# A minibinder against a bacterial methylated-DNA--protein-cysteine methyltransferase

The target is a bacterial methylated-DNA--protein-cysteine methyltransferase.

Target sequence: MTRATRSRPILERATATIDTPVGPVRITVAGGVVAAVDHVQDPSDDEPPKDKLLRRAIRQIEEYFAGRRRRFDLPMAPAASPFQQRVRQAVIDIPYGEAASYGGVAHILNSGPRAVGQACGRNDLVLLVPCHRVIGAGGTLGGYGSTSGLERKRRLLAFEGYPGQFAEN

Starting binder sequence: MLKVKYKKLDENRIEVKGLKLTKVGESADPNVYYYKARMEDGRIKYTEIKREGDKVVSMLFVFTQ

Predicted starting complex, target first:
């Protein structure tokens, strides 16, 4: 064996934070996939990232907020469980500008709305897995991450053109 | 939450903003029903609709066939 195969760096990670109309978003790539997308409070980076996948992810998120993209085409880290993967796919299938209920998703998956809600709360890939499109039965807003996340959810739904109105809940 | 009037066409059909919807099931939740309609591209969209009186108060995506 005269040619050494170059080993891949273990846990090659790159991260960037960008400004968005719904606050700063941090993107993390590792091992050739997008590992996380998080709503954060940190300021945006001054320099563009060097990592090609990270630049691609940033471009697509910028296109989304510019109104030029409704679907993401990015490799994502695998979900933590088969059930989480099933919830993820059902949520990805919700069209831009529309919403589904926790109960409706649960019905498709032969599960319960509480389990779907918990899976949505564990979503590590905001925007890419659009859990903001999952709302309470009867059109109530439900949850979205932290305590301040409901306003972000409302703004994302409004940005996408979702026609429903939300009272406080 | 929507406040959109609907018209009951018969036992299994309603009209919302000119779109005719056919009931295909009922939820365990009161006043919540599943409907289908044909999309312009030929696919069938399934929706979850909550009704209160003569109004639709939510219309949510379920599945596209």
């Amino acid at each position: 064996m005269t040619r050494a195969t170059r080993s891949r760096p273990i846990l090659e990670r790159a991260t960037a934070t960008i400004d968005t109309p719904v606050g700063p978003v941090r993107i993390t790539v590792a091992g050739g996939v997008v590992a996380a997308v998080d709503h954060v409070q940190d300021p945006s980076d001054d320099e563009p990232p060097k990592d090609k996948l990270l630049r691609r992810a940033i471009r697509q998120i910028e296109e989304y907020f510019a109104g030029r993209r409704r679907r993401f085409d990015l490799p994502m880290a695998p979900a933590a469980s088969p059930f989480q993967q099933r919830v993820r796919q059902a949520v990805i299938d919700i069209p831009y500008g529309e919403a589904a209920s926790y109960g409706g998703v649960a019905h498709i998956l032969n599960s319960g709305p509480r389990a779907v809600g918990q899976a949505c709360g564990r979503n590590d890939l905001v925007l890419l897995v659009p859990c903001h499109r999952v709302i309470g039965a009867g059109g109530t807003l439900g949850g979205y991450g932290s305590t301040s996340g409901l306003e972000r959810k409302r703004r994302l739904l409004a940005f996408e053109g979702y026609p429903g109105q939300f009272a406080e809940n | 939450m929507l406040k959109v009037k609907y018209k009951k066409l018969d036992e299994n059909r309603i009209e919302v903003k000119g779109l005719k919807l056919t009931k295909v099931g009922e939820s365990a939740d009161p006043n919540v029903y599943y409907y289908k309609a044909r999309m312009e591209d030929g696919r069938i969209k399934y929706t979850e609709i909550k009704r209160e009186g003569d109004k639709v108060v939510s219309m949510l995506f379920v599945f596209t066939q």

All structures and shifts in binding described here come from computation, and none has been checked by experiment.

## The binder's sixth strand and its neighbours

Step 1 makes the changes Tyr34Lys, Phe61Ile and Val62Ile in the starting binder, and predicted affinity decreases sharply. Phe61, on the sixth strand, lies against the target's Asp93, Ile94 and Pro95 and forms a backbone hydrogen bond with its Ala99. Isoleucine lacks the flat ring that suits a proline surface, but the variant cannot be placed reliably, so no single change can be blamed.

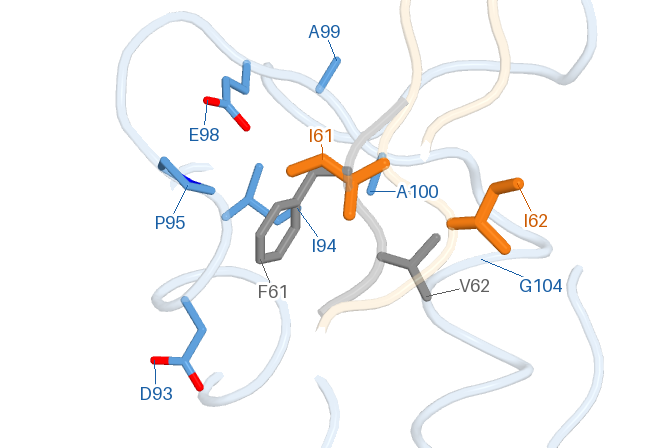
Phe61Ile and Val62Ile near the target's Pro95, Ala99 and Gly104, with old side chains gray, new ones orange and target residues blue. These views use one predicted model apiece and draw its polar contacts as dashes; only those that persist from model to model count as bonds in the text.

In step 2, Tyr34Phe, Lys45Arg, Leu60Ala and Val62Leu are predicted to weaken binding greatly. The binder's Leu60 covers a mostly nonpolar patch formed by the target's Ala99, Ala100, Ser101, Ile135 and Tyr162. Alanine would leave much of it bare, a plausible cost, though the new arrangement is uncertain.

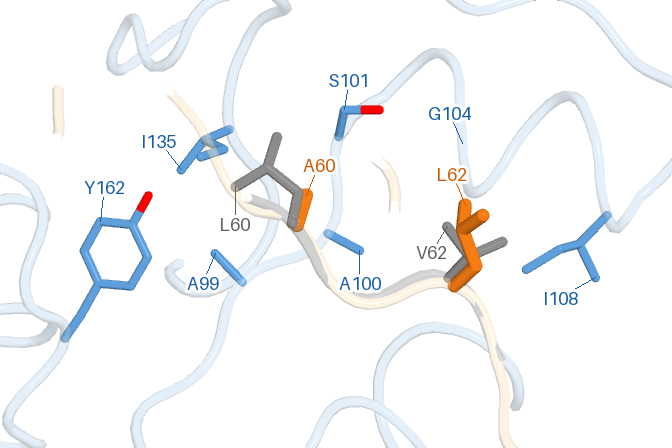
Leu60Ala and Val62Leu with the target's Ala99, Ala100, Ser101, Ile108 and Ile135.

Step 3 combines Met1Asn, Glu48Arg, Val57Ile and Phe61His, with a large decrease in predicted affinity. No dependable complex emerges. Arginine reverses the charge of the binder residue that hydrogen-bonds to the target's Ser101, and histidine offers a more polar ring to the target's Pro95; either could matter.

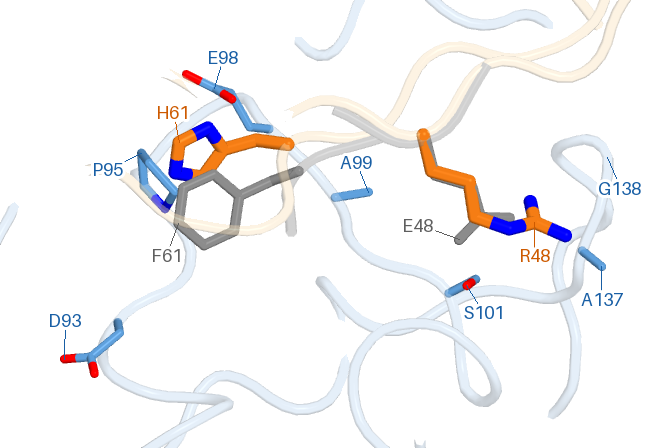
Phe61His and Glu48Arg, overlaid on the earlier pose, with the target's Asp93, Pro95 and Ser101.

With Leu2Phe, Tyr34Phe and Leu60Phe in step 4, predicted affinity decreases. The binder's Leu2 rests on the target's Pro163, and Leu60 on the patch around its Ile135. Phenylalanine keeps both positions nonpolar, so shape may be the difficulty, but the model is too uncertain to show a clash. The starting design remains the running best.

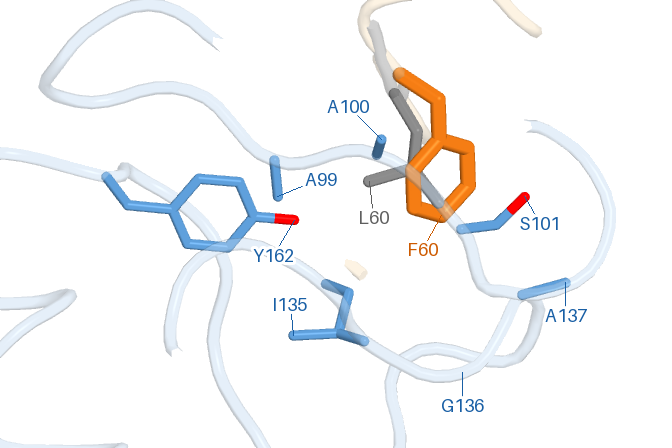
Leu60Phe with the target's Ala99, Ala100, Ser101, Ile135 and Tyr162.

## The strands facing the target's Glu98, Ser101 and His107

Step 5 tries Lys45Arg alone, which is predicted to strengthen binding. Both side chains reach from the binder's fifth strand to form a salt bridge with the target's Glu98, but arginine's flat guanidinium group may pair better with the carboxylate. The binder's Glu48 also gains a hydrogen bond to the backbone of the target's Gly104, while Leu2 leaves the target's Pro163. This variant becomes the running best.

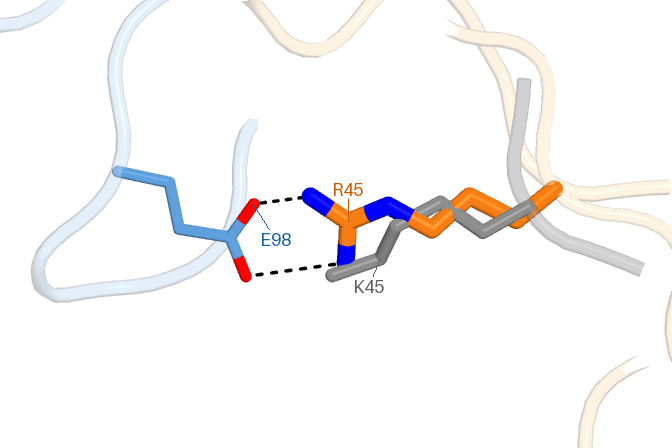
Lys45Arg with the target's Glu98.

Met1Thr, Tyr34Gln, Lys50Gln and Leu60Ser, made together in step 6, are predicted to weaken binding severely. In the running best, Tyr34 on the fourth strand leans against the target's His107. The variant, whose placement is unresolved, gives up that ring and puts a small polar side chain where Leu60 meets the target's Ile135, probably sacrificing nonpolar contact at both sites.

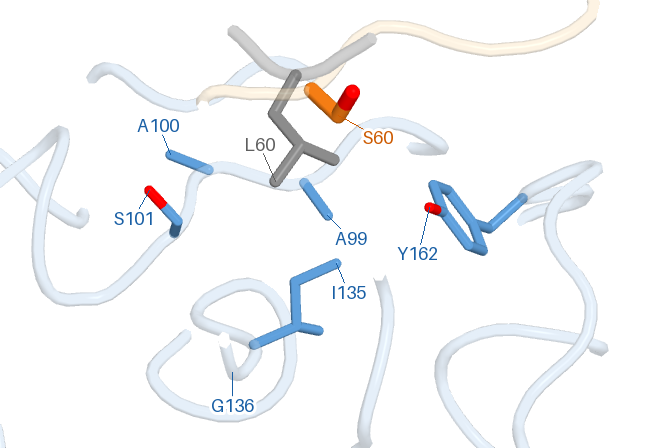
Leu60Ser with the target's Ala99, Ala100, Ser101 and Ile135.

Step 7 brings Met1Val, Glu48Phe and Leu60Thr, and predicted affinity decreases steeply. Phenylalanine cannot accept the hydrogen bonds that the binder's Glu48 receives from the target's Ser101 and Gly104, and threonine is shorter and more polar than leucine. These explanations are inferences, since the variant finds no trustworthy position.

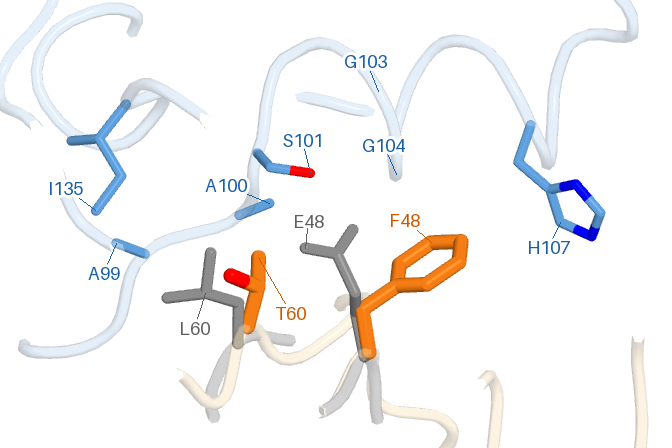
Leu60Thr and Glu48Phe, overlaid on the earlier pose, with the target's Ser101, Gly104 and Ile135.

For step 8, the changes are Tyr34His, Arg45Leu and Glu48Tyr; together they are predicted to weaken binding by a wide margin. Leucine cannot form the salt bridge with the target's Glu98, and tyrosine replaces the carboxylate beside its Ser101 with a bulky ring. Disturbing both polar anchors may be why no clear binding mode appears.

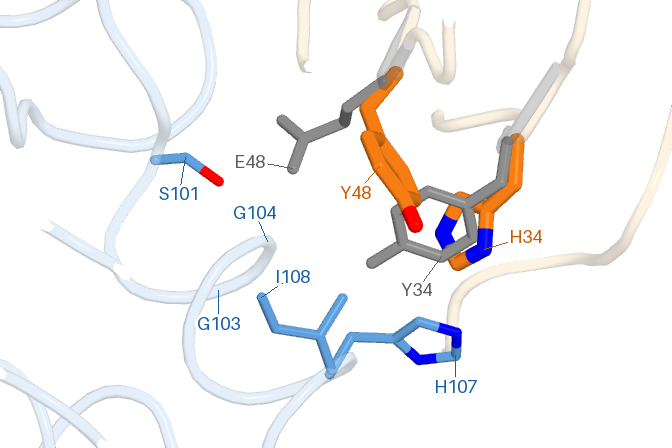
Glu48Tyr and Tyr34His, overlaid on the earlier pose, with the target's Ser101, Gly104 and His107.

## The nonpolar centre

Step 9 introduces Leu60Phe, Phe61Tyr and Val62Ile, and the decrease in predicted affinity is large. All are conservative, yet each adds bulk to a strand already close against the target, where the binder's Val62 now meets the target's Ile108. Crowding could disturb the backbone bond to the target's Ala99, although the prediction is too ambiguous to confirm this.

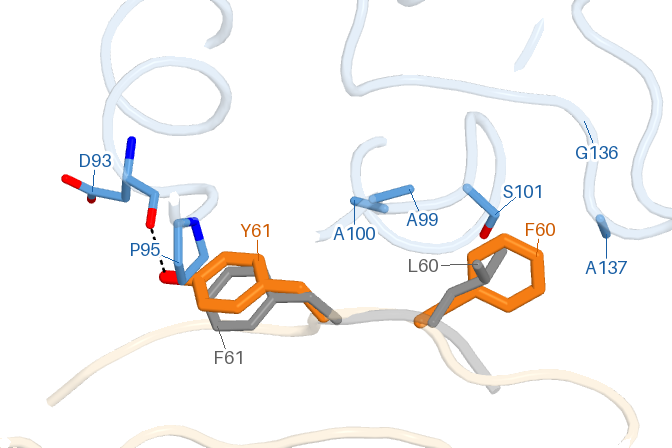
Phe61Tyr and Leu60Phe with the target's Asp93, Pro95, Ala99 and Ala100.

Asp29Asn, Leu60Phe and Phe61Ile make up step 10, which is predicted to weaken binding greatly and yields no credible complex. The binder's Asp29 only grazes the target's Ala137, so suspicion falls on the central pair. Exchanging the places of ring and branched chain preserves overall hydrophobicity, which suggests that each site needs its own shape.

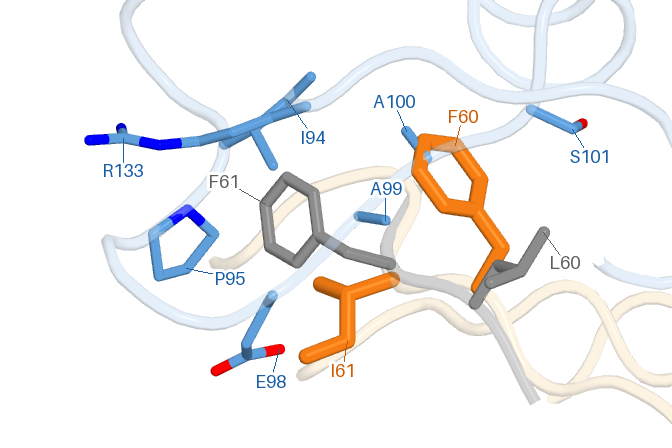
Leu60Phe and Phe61Ile, overlaid on the earlier pose, with the target's Ile94, Pro95, Ala99 and Ala100.

## The binder's N-terminus and the surrounding strands

Step 11 tests Met1Gln alone, and predicted affinity is essentially unchanged. Old and new residues make the same backbone hydrogen bond with the target's Gln165, a contact that does not involve the side chain. The change is not kept.

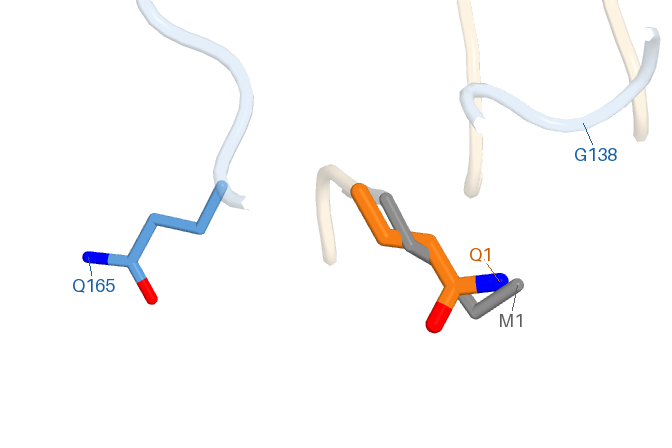
Met1Gln with the target's Gly138 and Gln165.

In step 12, Met1Gln comes with Val32Ile and Phe63Arg, and predicted affinity increases. The binder's Ile32 just reaches the target's Ala137, with which valine has no lasting contact. Arg63 brushes the target's Ile108 as phenylalanine does, and Gln1 trades the backbone bond for light contact with the target's Gly138 and Gln165. Since Met1Gln alone is neutral, the other changes probably contribute, but their shares are unknown. All three enter the running best.

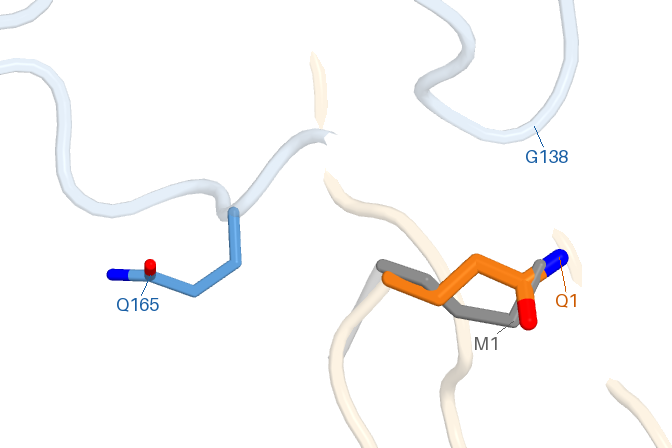
Met1Gln in this variant, with the target's Gly138 and Gln165.

Step 13, with Ile32Tyr, Glu48Thr and Phe61Met, is predicted to weaken binding drastically. Threonine may be too short to reach the target's Ser101, and flexible methionine offers its Pro95 no ring. Tyrosine also adds bulk near the target's Ala137, and without a reliable model these effects cannot be separated.

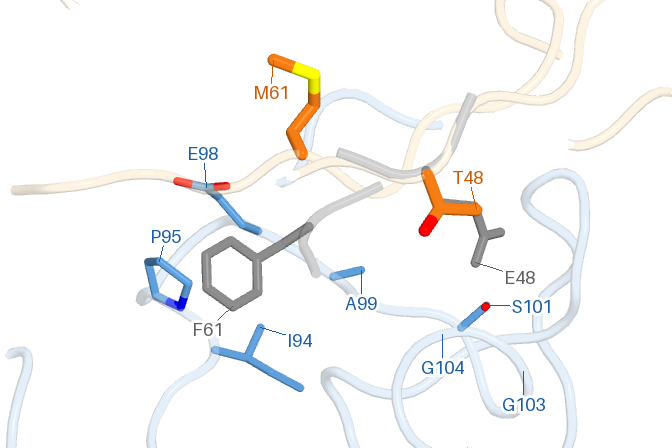
Phe61Met and Glu48Thr, overlaid on the earlier pose, with the target's Ile94, Pro95 and Ser101.

The lone change in step 14 is Thr47Leu, and predicted affinity decreases. Neither residue at this fifth-strand position makes lasting contact with the target, and the binder's Leu2 even regains the target's Pro163. The contacts do not explain the outcome.

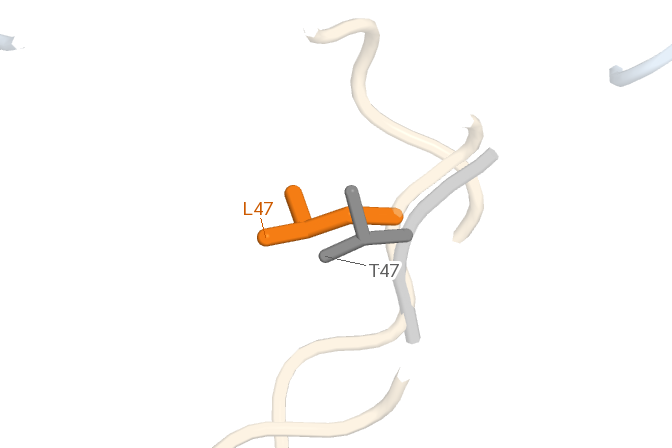
Thr47Leu, with no target residue near enough to be drawn.

Step 15 joins Val4Ile, Tyr46His and Arg51Leu, which are predicted to strengthen binding. None of these binder positions engages the target consistently, before or after. An effect through the binder's own fold is possible, but the contacts offer no explanation. The running best takes on all three.

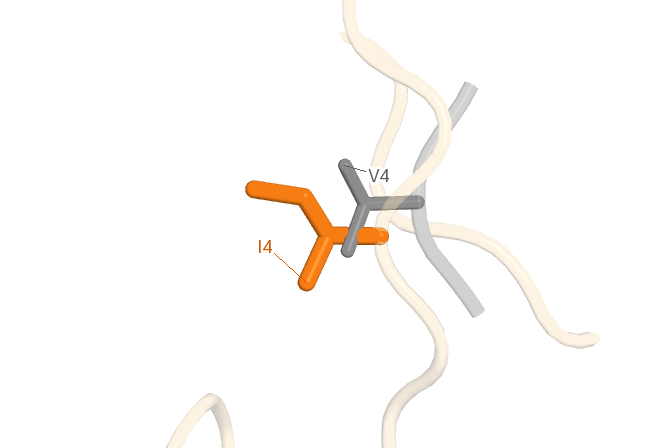
Val4Ile, with no target residue near enough to be drawn.

## The rim of the interface

With Ala28Asp, Asp29His and Thr47Leu in step 16, predicted affinity stays about level. In a binder loop, His29 settles against the target's Ala137 more fully than aspartate does, while positions 28 and 47 remain out of contact. A gain in the loop might offset Thr47Leu, which is unfavorable alone in step 14. The running best is unchanged.

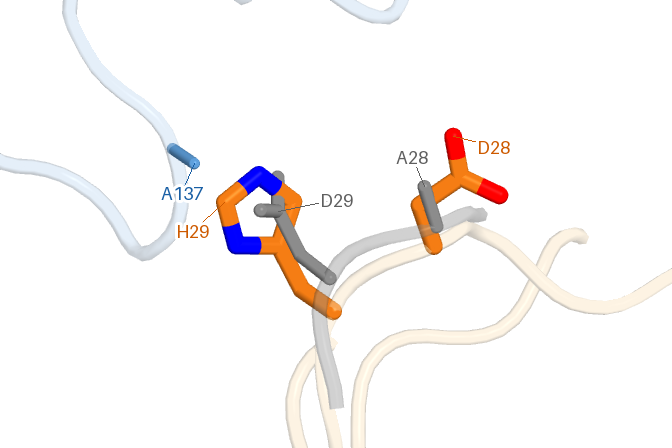
Asp29His and Ala28Asp with the target's Ala137.

Step 17 applies Asp29Met, Tyr34Asn and Arg45Lys, and predicted affinity decreases sharply. Lys45 keeps the salt bridge with the target's Glu98, but Asn34 loses its His107, Met29 loses its Ala137, and the binder shifts. The binder's Leu2 and Ile4 now reach the target's Pro163, while Glu48, Ser58 and Leu60 lose contact with the target's Ser101, Gly138 and Ala99, respectively. Gains at the edge apparently cannot repay losses at the centre.

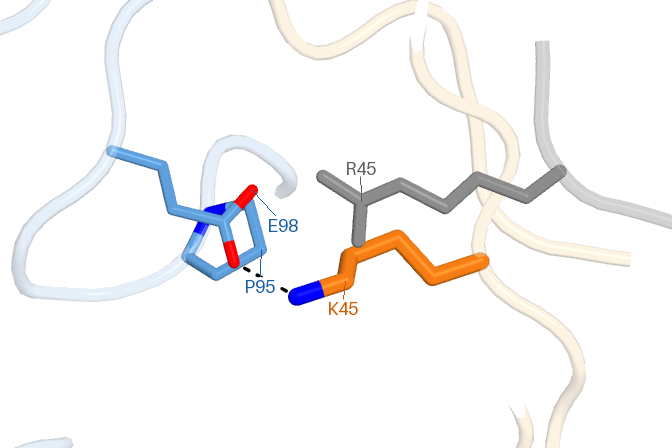
Arg45Lys with the target's Pro95 and Glu98.

Gln1Glu, Asp29Asn and Arg45Met, in step 18, are predicted to weaken binding. Binder positions 1 and 29 keep their faint contacts with the target's Gln165 and Ala137, and Ile32 moves more firmly onto that alanine. Uncharged Met45, however, loses the salt bridge to the target's Glu98, the likeliest cause of the decline.

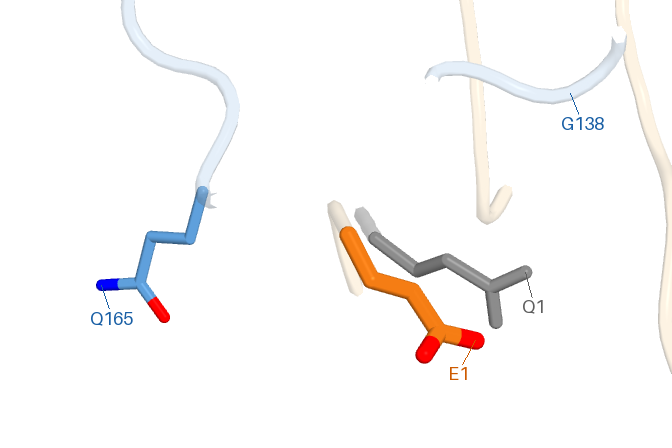
Gln1Glu with the target's Gly138 and Gln165.

Step 19 combines Leu2Ile, Ser27Thr, Ala28Asp and Asp29His, and predicted affinity increases. The binder's Ile2 rests on the target's Pro163, which Leu2 does not hold in the running best. His29 and Ile32 both lie against the target's Ala137, and Lys50 against its Gly138, while Thr27 and Asp28 stay clear. Fuller coverage of these small-residue and proline surfaces probably helps, though no change is isolated. All four are carried forward.

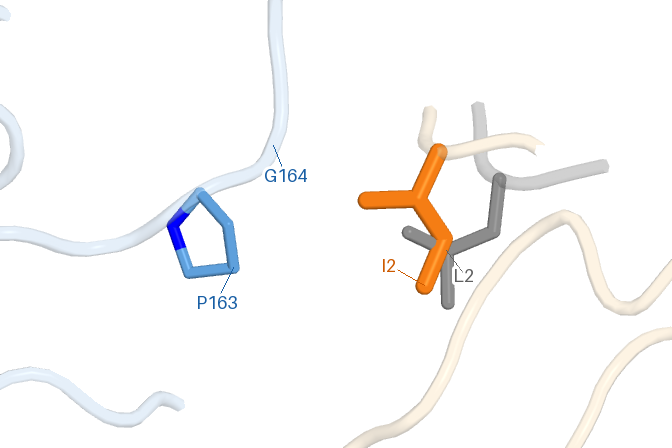
Leu2Ile with the target's Pro163 and Gly164.

## What this target asks of a binder

The design from step 19 is the best overall. Its interface is modelled with confidence, and its predicted affinity is far above that of the starting binder.

Final binder sequence: QIKIKYKKLDENRIEVKGLKLTKVGETDHPNIYYYKARMEDGRIRHTEIKLEGDKVVSMLFVRTQ

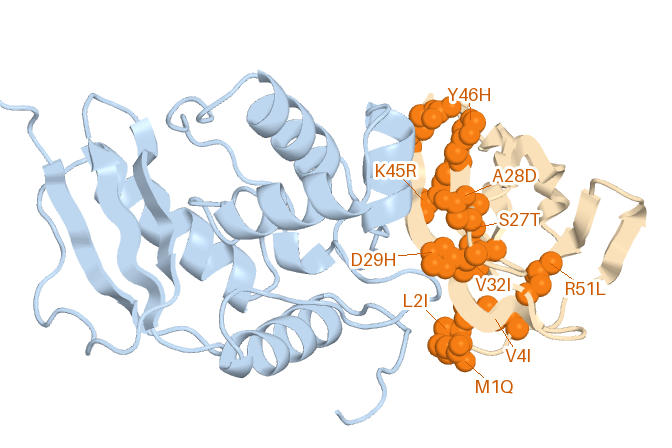
The whole final complex, with the target pale blue, the binder pale orange and side chains that differ from the start as orange spheres.

The predictions favor a closely fitted centre on the binder's sixth strand. Leucine at 60 covers the target's Ala99, Ala100, Ser101, Ile135 and Tyr162. Phenylalanine at 61 lies against the target's Asp93, Ile94 and Pro95, with its backbone bonded to Ala99. Ser58 and Val62 flank them, meeting the target's Gly138 and Ile108.

Around that centre, the predictions favor a positive charge at binder position 45, preferably arginine, for the target's Glu98; glutamate at 48 for its Ser101; and tyrosine at 34 for its His107. At the rim, the best design places Ile2 on the target's Pro163, His29 and Ile32 on its Ala137, and Lys50 on its Gly138. Position 1 bonds to the target's Gln165 through the backbone and accepts methionine or glutamine.

The predictions argue against removing the charge at binder position 45 or replacing Tyr34, Glu48, Leu60 or Phe61, even with similar residues. Every variant that does so fares worse, although each carries other changes too, so these preferences are inferred. Positions out of contact also deserve care, since changes there can move predicted affinity in either direction.